Shaping an antibody against a ribosomal L7Ae family protein

A glutamate in a loop is the one acidic residue in an otherwise greasy, arginine-flanked site. It belongs to our target, a ribosomal L7Ae/L30e/S12e/Gadd45 family protein from Eubacteriales, and the binder is an antibody Fv. All structures and binding outcomes here are computed, and none is an experimental measurement.

Target sequence: MDNRLLSLLGIARRAGKLCLGSDAVQETALKGGCPLILFASDLSPRTARTVLAAAAKGNVETATLRENMDEIGCAIGKRTGVIAVNDKGFAKKLLALNAED

Starting Fv: VH: DVQLQESGPSLVKPSQTLSLTCSVTGDSVSSGSWSWIRKFPGNRLEYMGFVRKSGDAYYNPSLKSRISITRDTSKNQYYLDLNSVTTEDTATYYCANLKLDYWGQGTLVTVSA VL: DIVLTQSPATLSVTPGNSVSLSCRASQSVSPFLHWYQQKSHESPRLLIKYAITRESGIPSRFSGSGSGTDFTLSINSVETEDFGMYFCQQSIRAPTTFGGGTKLEIK

Predicted complex (target, then binder):
Amino acid sequence: MDNRLLSLLGIARRAGKLCLGSDAVQETALKGGCPLILFASDLSPRTARTVLAAAAKGNVETATLRENMDEIGCAIGKRTGVIAVNDKGFAKKLLALNAED
Amino acid sequence: DVQLQESGPSLVKPSQTLSLTCSVTGDSVSSGSWSWIRKFPGNRLEYMGFVRKSGDAYYNPSLKSRISITRDTSKNQYYLDLNSVTTEDTATYYCANLKLDYWGQGTLVTVSA
Amino acid sequence: DIVLTQSPATLSVTPGNSVSLSCRASQSVSPFLHWYQQKSHESPRLLIKYAITRESGIPSRFSGSGSGTDFTLSINSVETEDFGMYFCQQSIRAPTTFGGGTKLEIK
């Protein structure tokens, strides 16, 4: 309930600042990059490696959330394992919250 | 081909600030994220932090009050400042990119009175 | 911090034989586990990224396996240039951390 990271992710979604899903996020990384890519904690290793290859080519920072795809789905209205954050302000705050215990 | 080269003093006295420079060639400092890592006697590696493309930095919590990582995009360099050093900060210091697939050659810094 | 425990600390091998090096994480890091080689007086060299993916230019005798908390670097038919230190590294949680290393030495 008091998950500040998931709450912020919901705000970023409503602000139109998220790109969702492996294919769309890979395209974003390759075509100009973005401040941050987030992975769900239960994303398959195969999908993670594919997205990470694109992130490396785009010099895009990545982070893995403690939250799984179901928890993310409840917060943003779509179940996904891969999110691009297209706003530097949201990216900075999300990284800070993910670093907290 | 990205190349990284550390420079700075090899000897620093306790309580002083350790200051190192990483010179980057083959890529722009402003287009990537750049790390500092150190290796202690006895082969223990410690990730110290990095400076982002945006210019802000991440610091290992173990060093947070003492460390600063900055950059100068006009010189294509980035920097490590480690304050209030002790003999326990004696290590080989490496610069590297964020993905840790390009490393400098390393520079030994000894902290001794 | 995530602790990575490498074993054995030292591994003595005759060139031509095959070896396996172990890295165990204090919590799941899959697939964010990487392997490095460091020879005397050299910088670390990335061998395997994301548990199984060989870095460009790395000989095929090096391979990575494992998932979750248990990971292995395998070297088939060790060559004389392979002797040195091997480190694992996790990148799933800040701060990134390294294992204590395995020294591969000639028997």
């Amino acid at each position: 309930m008091d998950n500040r990271l998931l709450s912020l992710l919901g705000i970023a979604r409503r602000a139109g600042k998220l790109c969702l899903g492996s294919d769309a996020v890979q395209e974003t990384a390759l075509k100009g990059g973005c401040p941050l890519i987030l992975f769900a904690s239960d994303l398959s290793p195969r999908t993670a490696r594919t997205v990470l290859a694109a992130a490396a080519k785009g010099n895009v920072e990545t982070a893995t959330l403690r939250e799984n795809m179901d928890e993310i789905g409840c917060a943003i209205g779509k179940r996904t394992g891969v999110i691009a954050v297209n706003d530097k302000g949201f990216a900075k705050k999300l990284l800070a919250l993910n670093a907290e215990d | 081909d990205v190349q990284l080269q550390e420079s700075g003093p090899s000897l620093v006295k306790p309580s002083q600030t350790l200051s190192l420079t990483c010179s980057v060639t083959g890529d722009s400092v402003s287009s990537g994220s750049w790390s500092w890592i150190r290796k202690f006697p006895g082969n223990r590696l410690e990730y110290m932090g990095f400076v982002r493309k945006s210019g802000d930095a991440y610091y290992n919590p173990s060093l947070k009050s003492r460390i600063s990582i900055t950059r100068d995009t006009s010189k294509n360099q980035y920097y490590l400042d480690l304050n209030s050093v002790t003999t326990e900060d004696t290590a080989t210091y490496y610069c590297a990119n964020l993905k840790l697939d390009y490393w400098g050659q390393g520079t030994l810094v000894t902290v001794s009175a | 911090d995530i602790v990575l425990t490498q074993s054995p600390a030292t591994l003595s091998v005759t060139p031509g034989n095959s070896v396996s090096l172990s890295c165990r994480a204090s919590q799941s890091v899959s697939p964010f586990l990487h392997w490095y080689q460091q020879k005397s007086h050299e910088s670390p060299r990335l061998l395997i990224k994301y548990a199984i993916t060989r870095e460009s230019g790395i000989p095929s005798r090096f391979s990575g396996s494992g998932s979750g908390t248990d990971f292995t670097l395998s070297i088939n038919s060790v060559e004389t240039e392979d002797f040195g230190m091997y480190f694992c590294q996790q990148s799933i949680r800040a701060p990134t951390t390294f294992g204590g290393g395995t020294k591969l030495e000639i028997k």

Heavy and light chain residues carry the prefixes H: and L:, target residues have none, and numbering runs sequentially along each chain. At the start, H:Arg52 forms a salt bridge with that glutamate, Glu61, and H:Phe50 rests against it. The light chain covers the helical stretch holding Pro45, Ala48, Arg49 and Leu52, and reaches Phe39 and Thr64 through Arg66. Each design is compared with the reference, the best design so far.

1. What do L:S30F, L:I52D and L:R93S do, one in each light chain CDR? They give a far poorer predicted binder, with no dependable placement on the target. In the reference, L:Ser30 grazes Pro45, L:Ile52 leans on Arg49, and L:Arg93 hydrogen bonds to the backbone of Thr64 and Leu65. Serine is probably too short for those bonds, but any of the edits could be responsible.

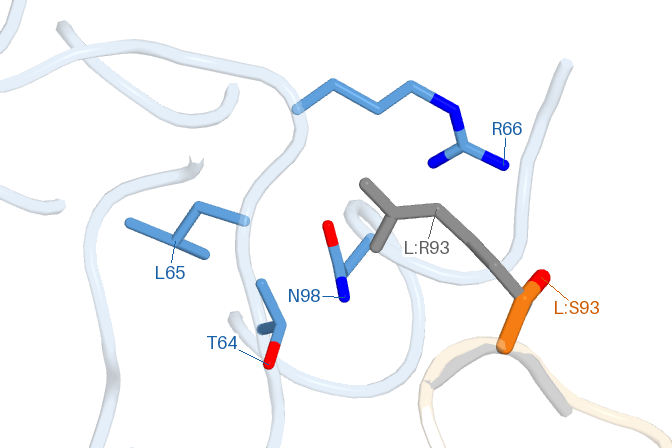
L:R93S laid onto the reference pose near Thr64, Leu65 and Arg66, with the old side chain gray, the new one orange and target residues blue. The close-ups each come from a single predicted structure, whose polar contacts are dashed; the text goes by what most predictions agree on, which may be fewer bonds.

2. How does H:D56W in CDR-H2 fare alongside L:P31E and L:I92V? Predicted binding is greatly reduced, and the pose becomes uncertain. H:Asp56 only brushes Lys92 in the reference, whereas L:Pro31 sits against Pro45 and Ala48, and L:Ile92 against Thr64. A charge beside nonpolar residues, a shorter side chain at Thr64 and the bulky tryptophan are all possible culprits.

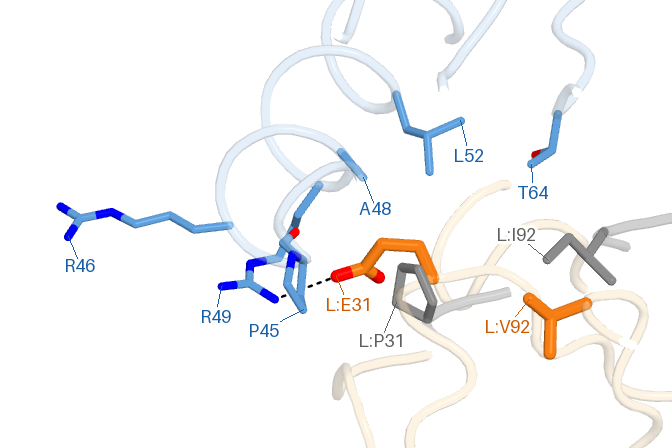
L:P31E and L:I92V with Pro45, Ala48, Arg49, Leu52 and Thr64.

3. What about L:R93Y alone, in CDR-L3? This is a much poorer predicted binder, again without a reliable pose. The arginine lies against Arg66, so removing its like charge might seem helpful. The result suggests that its long reach and its hydrogen bonds to the target backbone outweigh any repulsion.

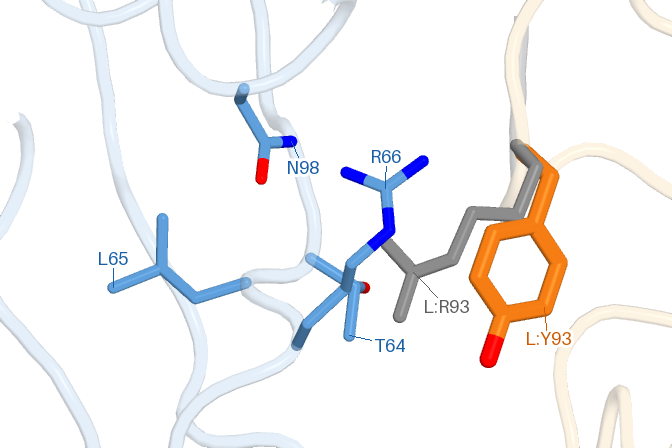
L:R93Y laid onto the reference pose beside Thr64, Leu65 and Arg66.

4. Where do L:P31F, L:Y50Q and L:I92S take the design? Predicted binding falls steeply, leaving no trustworthy pose. In the reference, L:Tyr50 of CDR-L2 lies across Arg49 and Leu52 and has a backbone hydrogen bond with Arg49. Glutamine lacks its flat ring, and serine offers Thor64 less surface than isoleucine, though this design cannot separate those edits from the new phenylalanine.

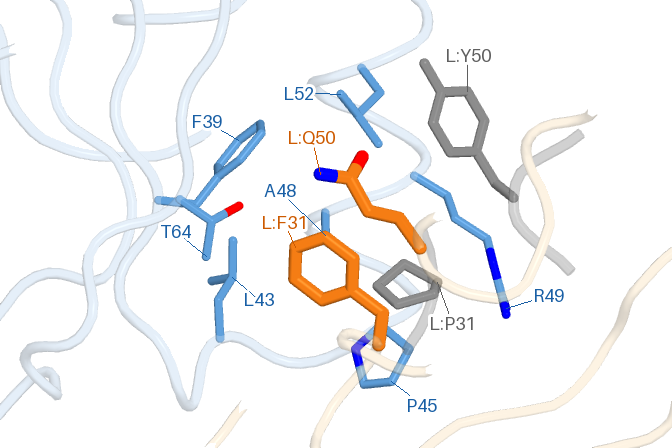
L:P31F and L:Y50Q with Pro45, Ala48, Arg49 and Leu52.

5. And H:R52K with H:D56Y and L:P31Y? The Fv is a far poorer predicted binder, and its position is unresolved. Lysine keeps the charge of H:Arg52 but lacks the forked guanidinium that pairs well with a carboxylate like Glu61. Either new tyrosine could also be a poor fit, so the cause stays open.

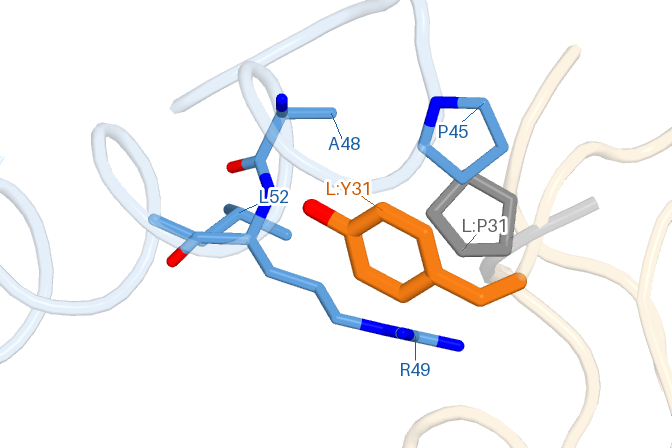
L:P31Y beside Pro45, Ala48, Arg49 and Leu52.

6. What happens with H:K53L, H:D101E and L:P31F? Predicted binding is improved, and all three carry into the new reference. L:Phe31 keeps proline's contacts with Pro45 and Ala48 and extends along the helix to Arg49 and Leu52. H:Leu53 gives up lysine's hydrogen bond to the Asn59 backbone, while H:101 has no lasting contact either way. L:Phe32 also loses Phe39, L:Tyr50 its packing against Arg49, and L:Arg93 its bond to Leu65. The wider helix coverage plausibly offsets these losses.

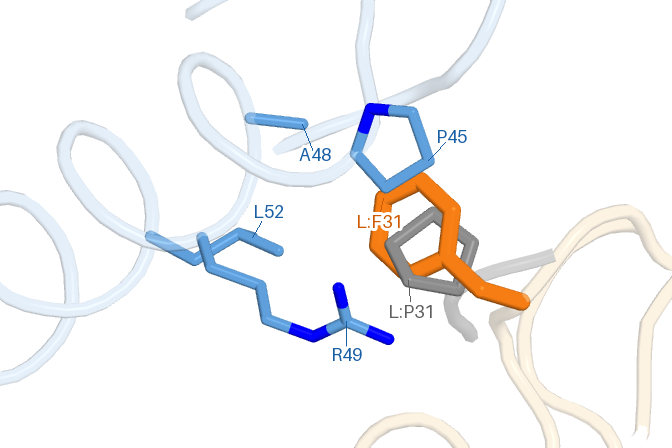
L:P31F with Pro45, Ala48, Arg49 and Leu52.

7. How do H:S31T and H:G32S in CDR-H1 combine with H:D56L? They make a poorer predicted binder. Position H:31 keeps its backbone hydrogen bond with Asn59, and H:32 still only skims that residue. H:Leu56 now rests on Lys92 and H:Lys99 on Ala56, but H:Phe50 comes away from Glu61. Contacts gained at the edge may not repay that loss.

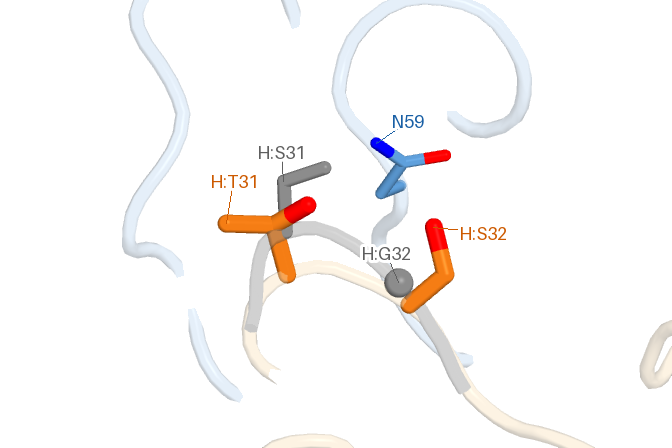
H:S31T and H:G32S next to Asn59.

8. What does H:K99N do in CDR-H3? It yields a better predicted binder, which becomes the reference. Lysine makes only glancing contact with Val60 and Thr62, and asparagine just brushes Ala56, so their own contacts explain little. L:Tyr50 regains its packing against Arg49, hinting that the shorter, neutral side chain lets the Fv settle differently.

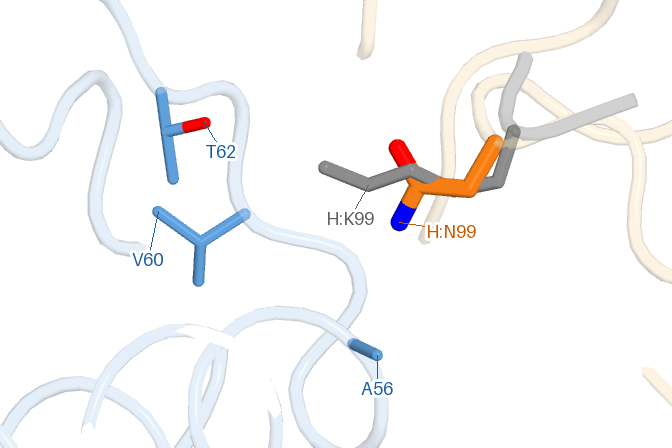
H:K99N near Ala56, Val60 and Thr62.

9. What if L:F31P restores the original proline in CDR-L1? Predicted binding is reduced. Proline still meets Pro45 and Ala48 but falls short of Arg49 and Leu52, and L:Phe32 recovering Phe39 does not make up for it. This single edit shows that phenylalanine is favored over proline here, probably for its reach.

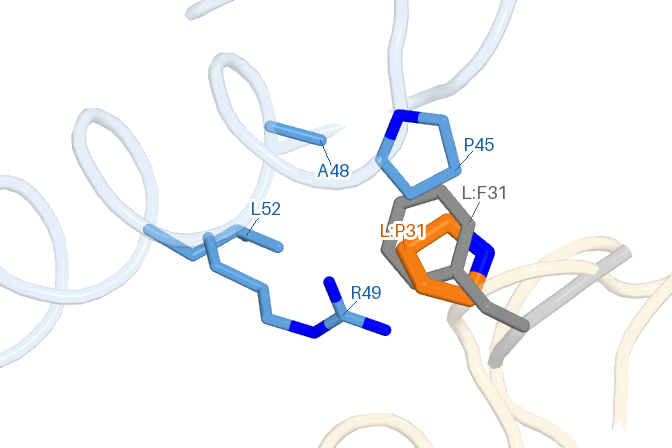
L:F31P with Pro45, Ala48, Arg49 and Leu52.

10. What comes of H:L53D, H:D56S and L:R93H? The outcome is a much poorer predicted binder. Histidine holds neither the arginine's hydrogen bond to Thr64 nor its contact with Arg66. The heavy chain edits change little beyond a faint touch on Lys92, so L:R93H is the likeliest cause, in line with design 3.

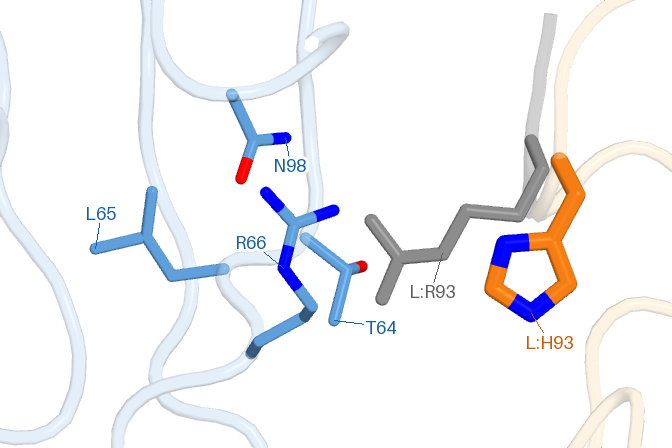
L:R93H near Thr64, Leu65 and Arg66.

11. How does the trio H:S33M, H:L53P and H:L98K perform? Predicted binding improves, and the reference takes on all three edits. H:Ser33 in CDR-H1 has no stable contact, but the long, flexible methionine lies along Asn59, Val60 and Glu61. H:Pro53 stays clear of the target, and H:Lys98 only grazes Glu61, as leucine does. Methionine is the most visible explanation, although it is not tested alone and the lysine's charge may contribute.

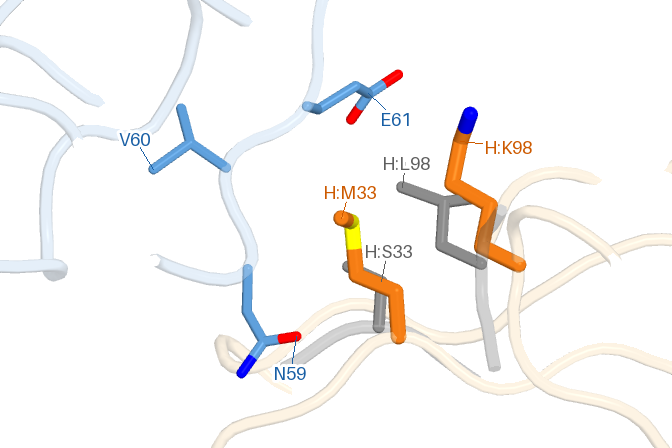
H:S33M and H:L98K with Asn59, Val60 and Glu61.

12. What is the effect of L:F31I? Predicted binding is essentially unchanged, so the reference keeps phenylalanine. Isoleucine touches Pro45 and Arg49 but lets go of Ala48 and Leu52, while L:Phe32 regains Phe39. An aromatic ring seems optional here: what isoleucine and phenylalanine share, and proline lacks, is contact with Arg49.

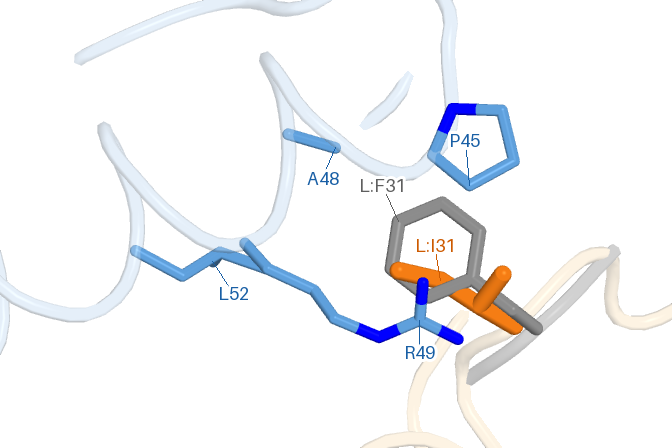
L:F31I with Pro45, Ala48, Arg49 and Leu52.

13. And H:F50R in CDR-H2? This design is a poorer predicted binder. The arginine trades phenylalanine's packing against Glu61 for a salt bridge, but H:Met33 loses Asn59 and Val60, and L:Tyr50 no longer presses on Arg49. With H:Arg52 already paired to the glutamate, another bridge appears to be worth less than the packing it disturbs.

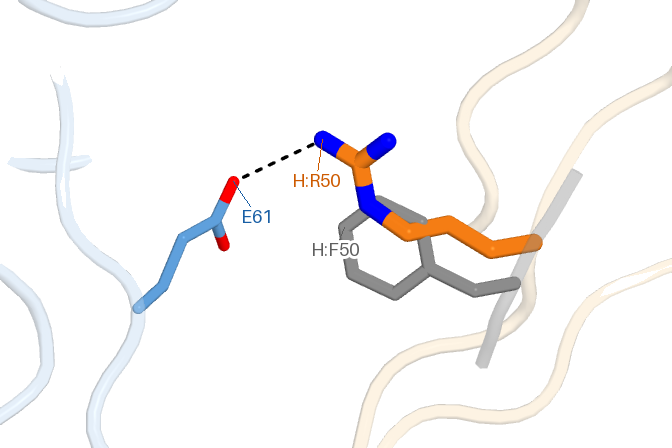
H:F50R beside Glu61.

14. What follows from H:M33R, H:R52L and L:F32Y together? Predicted binding is reduced. The salt bridge to Glu61 moves to H:Arg33, and H:Leu52 lies against the glutamate, but methionine's coverage of the loop and the H:Phe50 contact both go. L:Tyr32 swaps Leu52 for packing and a hydrogen bond at Thr64. H:Ser31 also gains a hydrogen bond to Asn59, and H:Asp56 a salt bridge to Lys92. These polar gains apparently fail to replace the lost packing, though no edit is isolated.

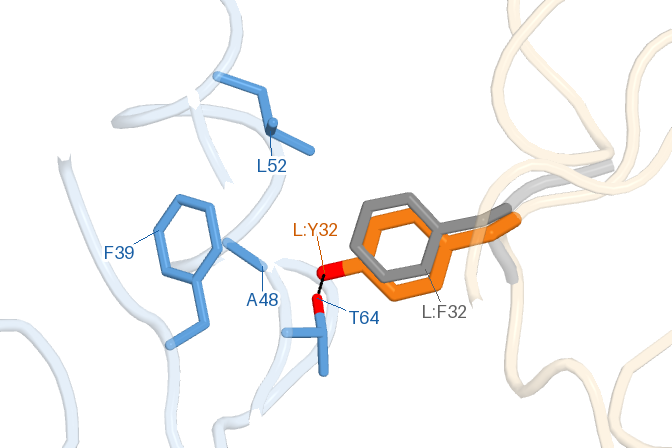
L:F32Y among Phe39, Ala48, Leu52 and Thr64.

15. What do H:S31L, L:F32H and L:R93Q bring? They produce a poorer predicted binder. H:Leu31 skims Asn59 just as serine does. The smaller, more polar L:His32 only brushes Leu52 and Thr64, where phenylalanine sits firmly against Leu52, and L:Gln93 loses the arginine's hold on Thr64 and Arg66. Either light chain edit could account for the drop.

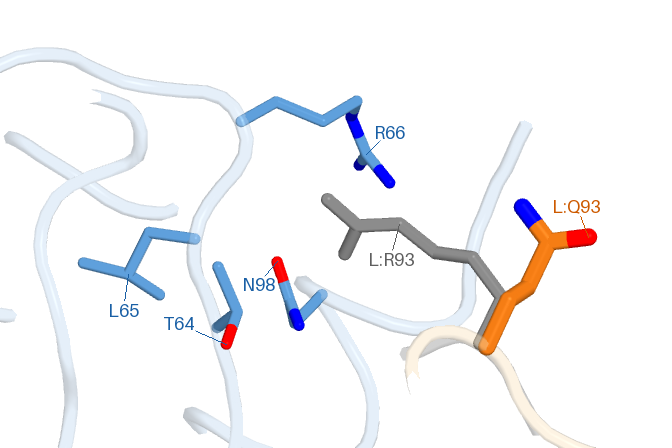
L:R93Q near Thr64, Leu65 and Arg66.

The best overall is design 11, a far better predicted binder than the start, with a confidently modelled interface. It differs from the start by H:S33M, H:K53P, H:L98K, H:K99N, H:D101E and L:P31F.

Final Fv: VH: DVQLQESGPSLVKPSQTLSLTCSVTGDSVSSGMWSWIRKFPGNRLEYMGFVRPSGDAYYNPSLKSRISITRDTSKNQYYLDLNSVTTEDTATYYCANKNLEYWGQGTLVTVSA VL: DIVLTQSPATLSVTPGNSVSLSCRASQSVSFFLHWYQQKSHESPRLLIKYAITRESGIPSRFSGSGSGTDFTLSINSVETEDFGMYFCQQSIRAPTTFGGGTKLEIK

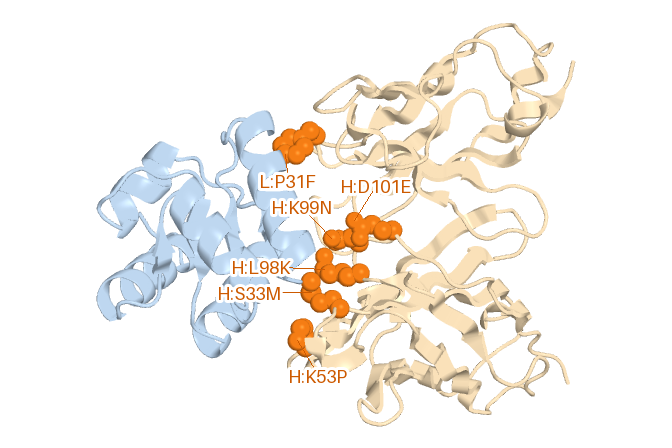
The whole final complex, with the target pale blue, the binder pale orange and side chains that differ from the start as orange spheres.

So what does this target want? Along its helix, the predictions favor a hydrophobic side chain at L:31 that reaches Arg49, either phenylalanine or isoleucine. Beside it they retain L:Phe32 on Leu52, L:Tyr50 across Arg49 and Leu52, and L:Ile52 on Arg49, although these are only ever edited in combination. Around Thr64, they keep L:Ile92 for packing and favor L:Arg93 for its backbone hydrogen bond, despite nearby Arg66. Every design replacing that arginine is a poorer predicted binder.

At Glu61, the predictions favor a single salt bridge from H:Arg52, flanked by nonpolar H:Phe50 and H:Met33, with asparagine preferred to lysine at H:99. They argue against returning to proline at L:31, crowding Glu61 with another arginine at H:50, and trading close packing for extra polar contacts.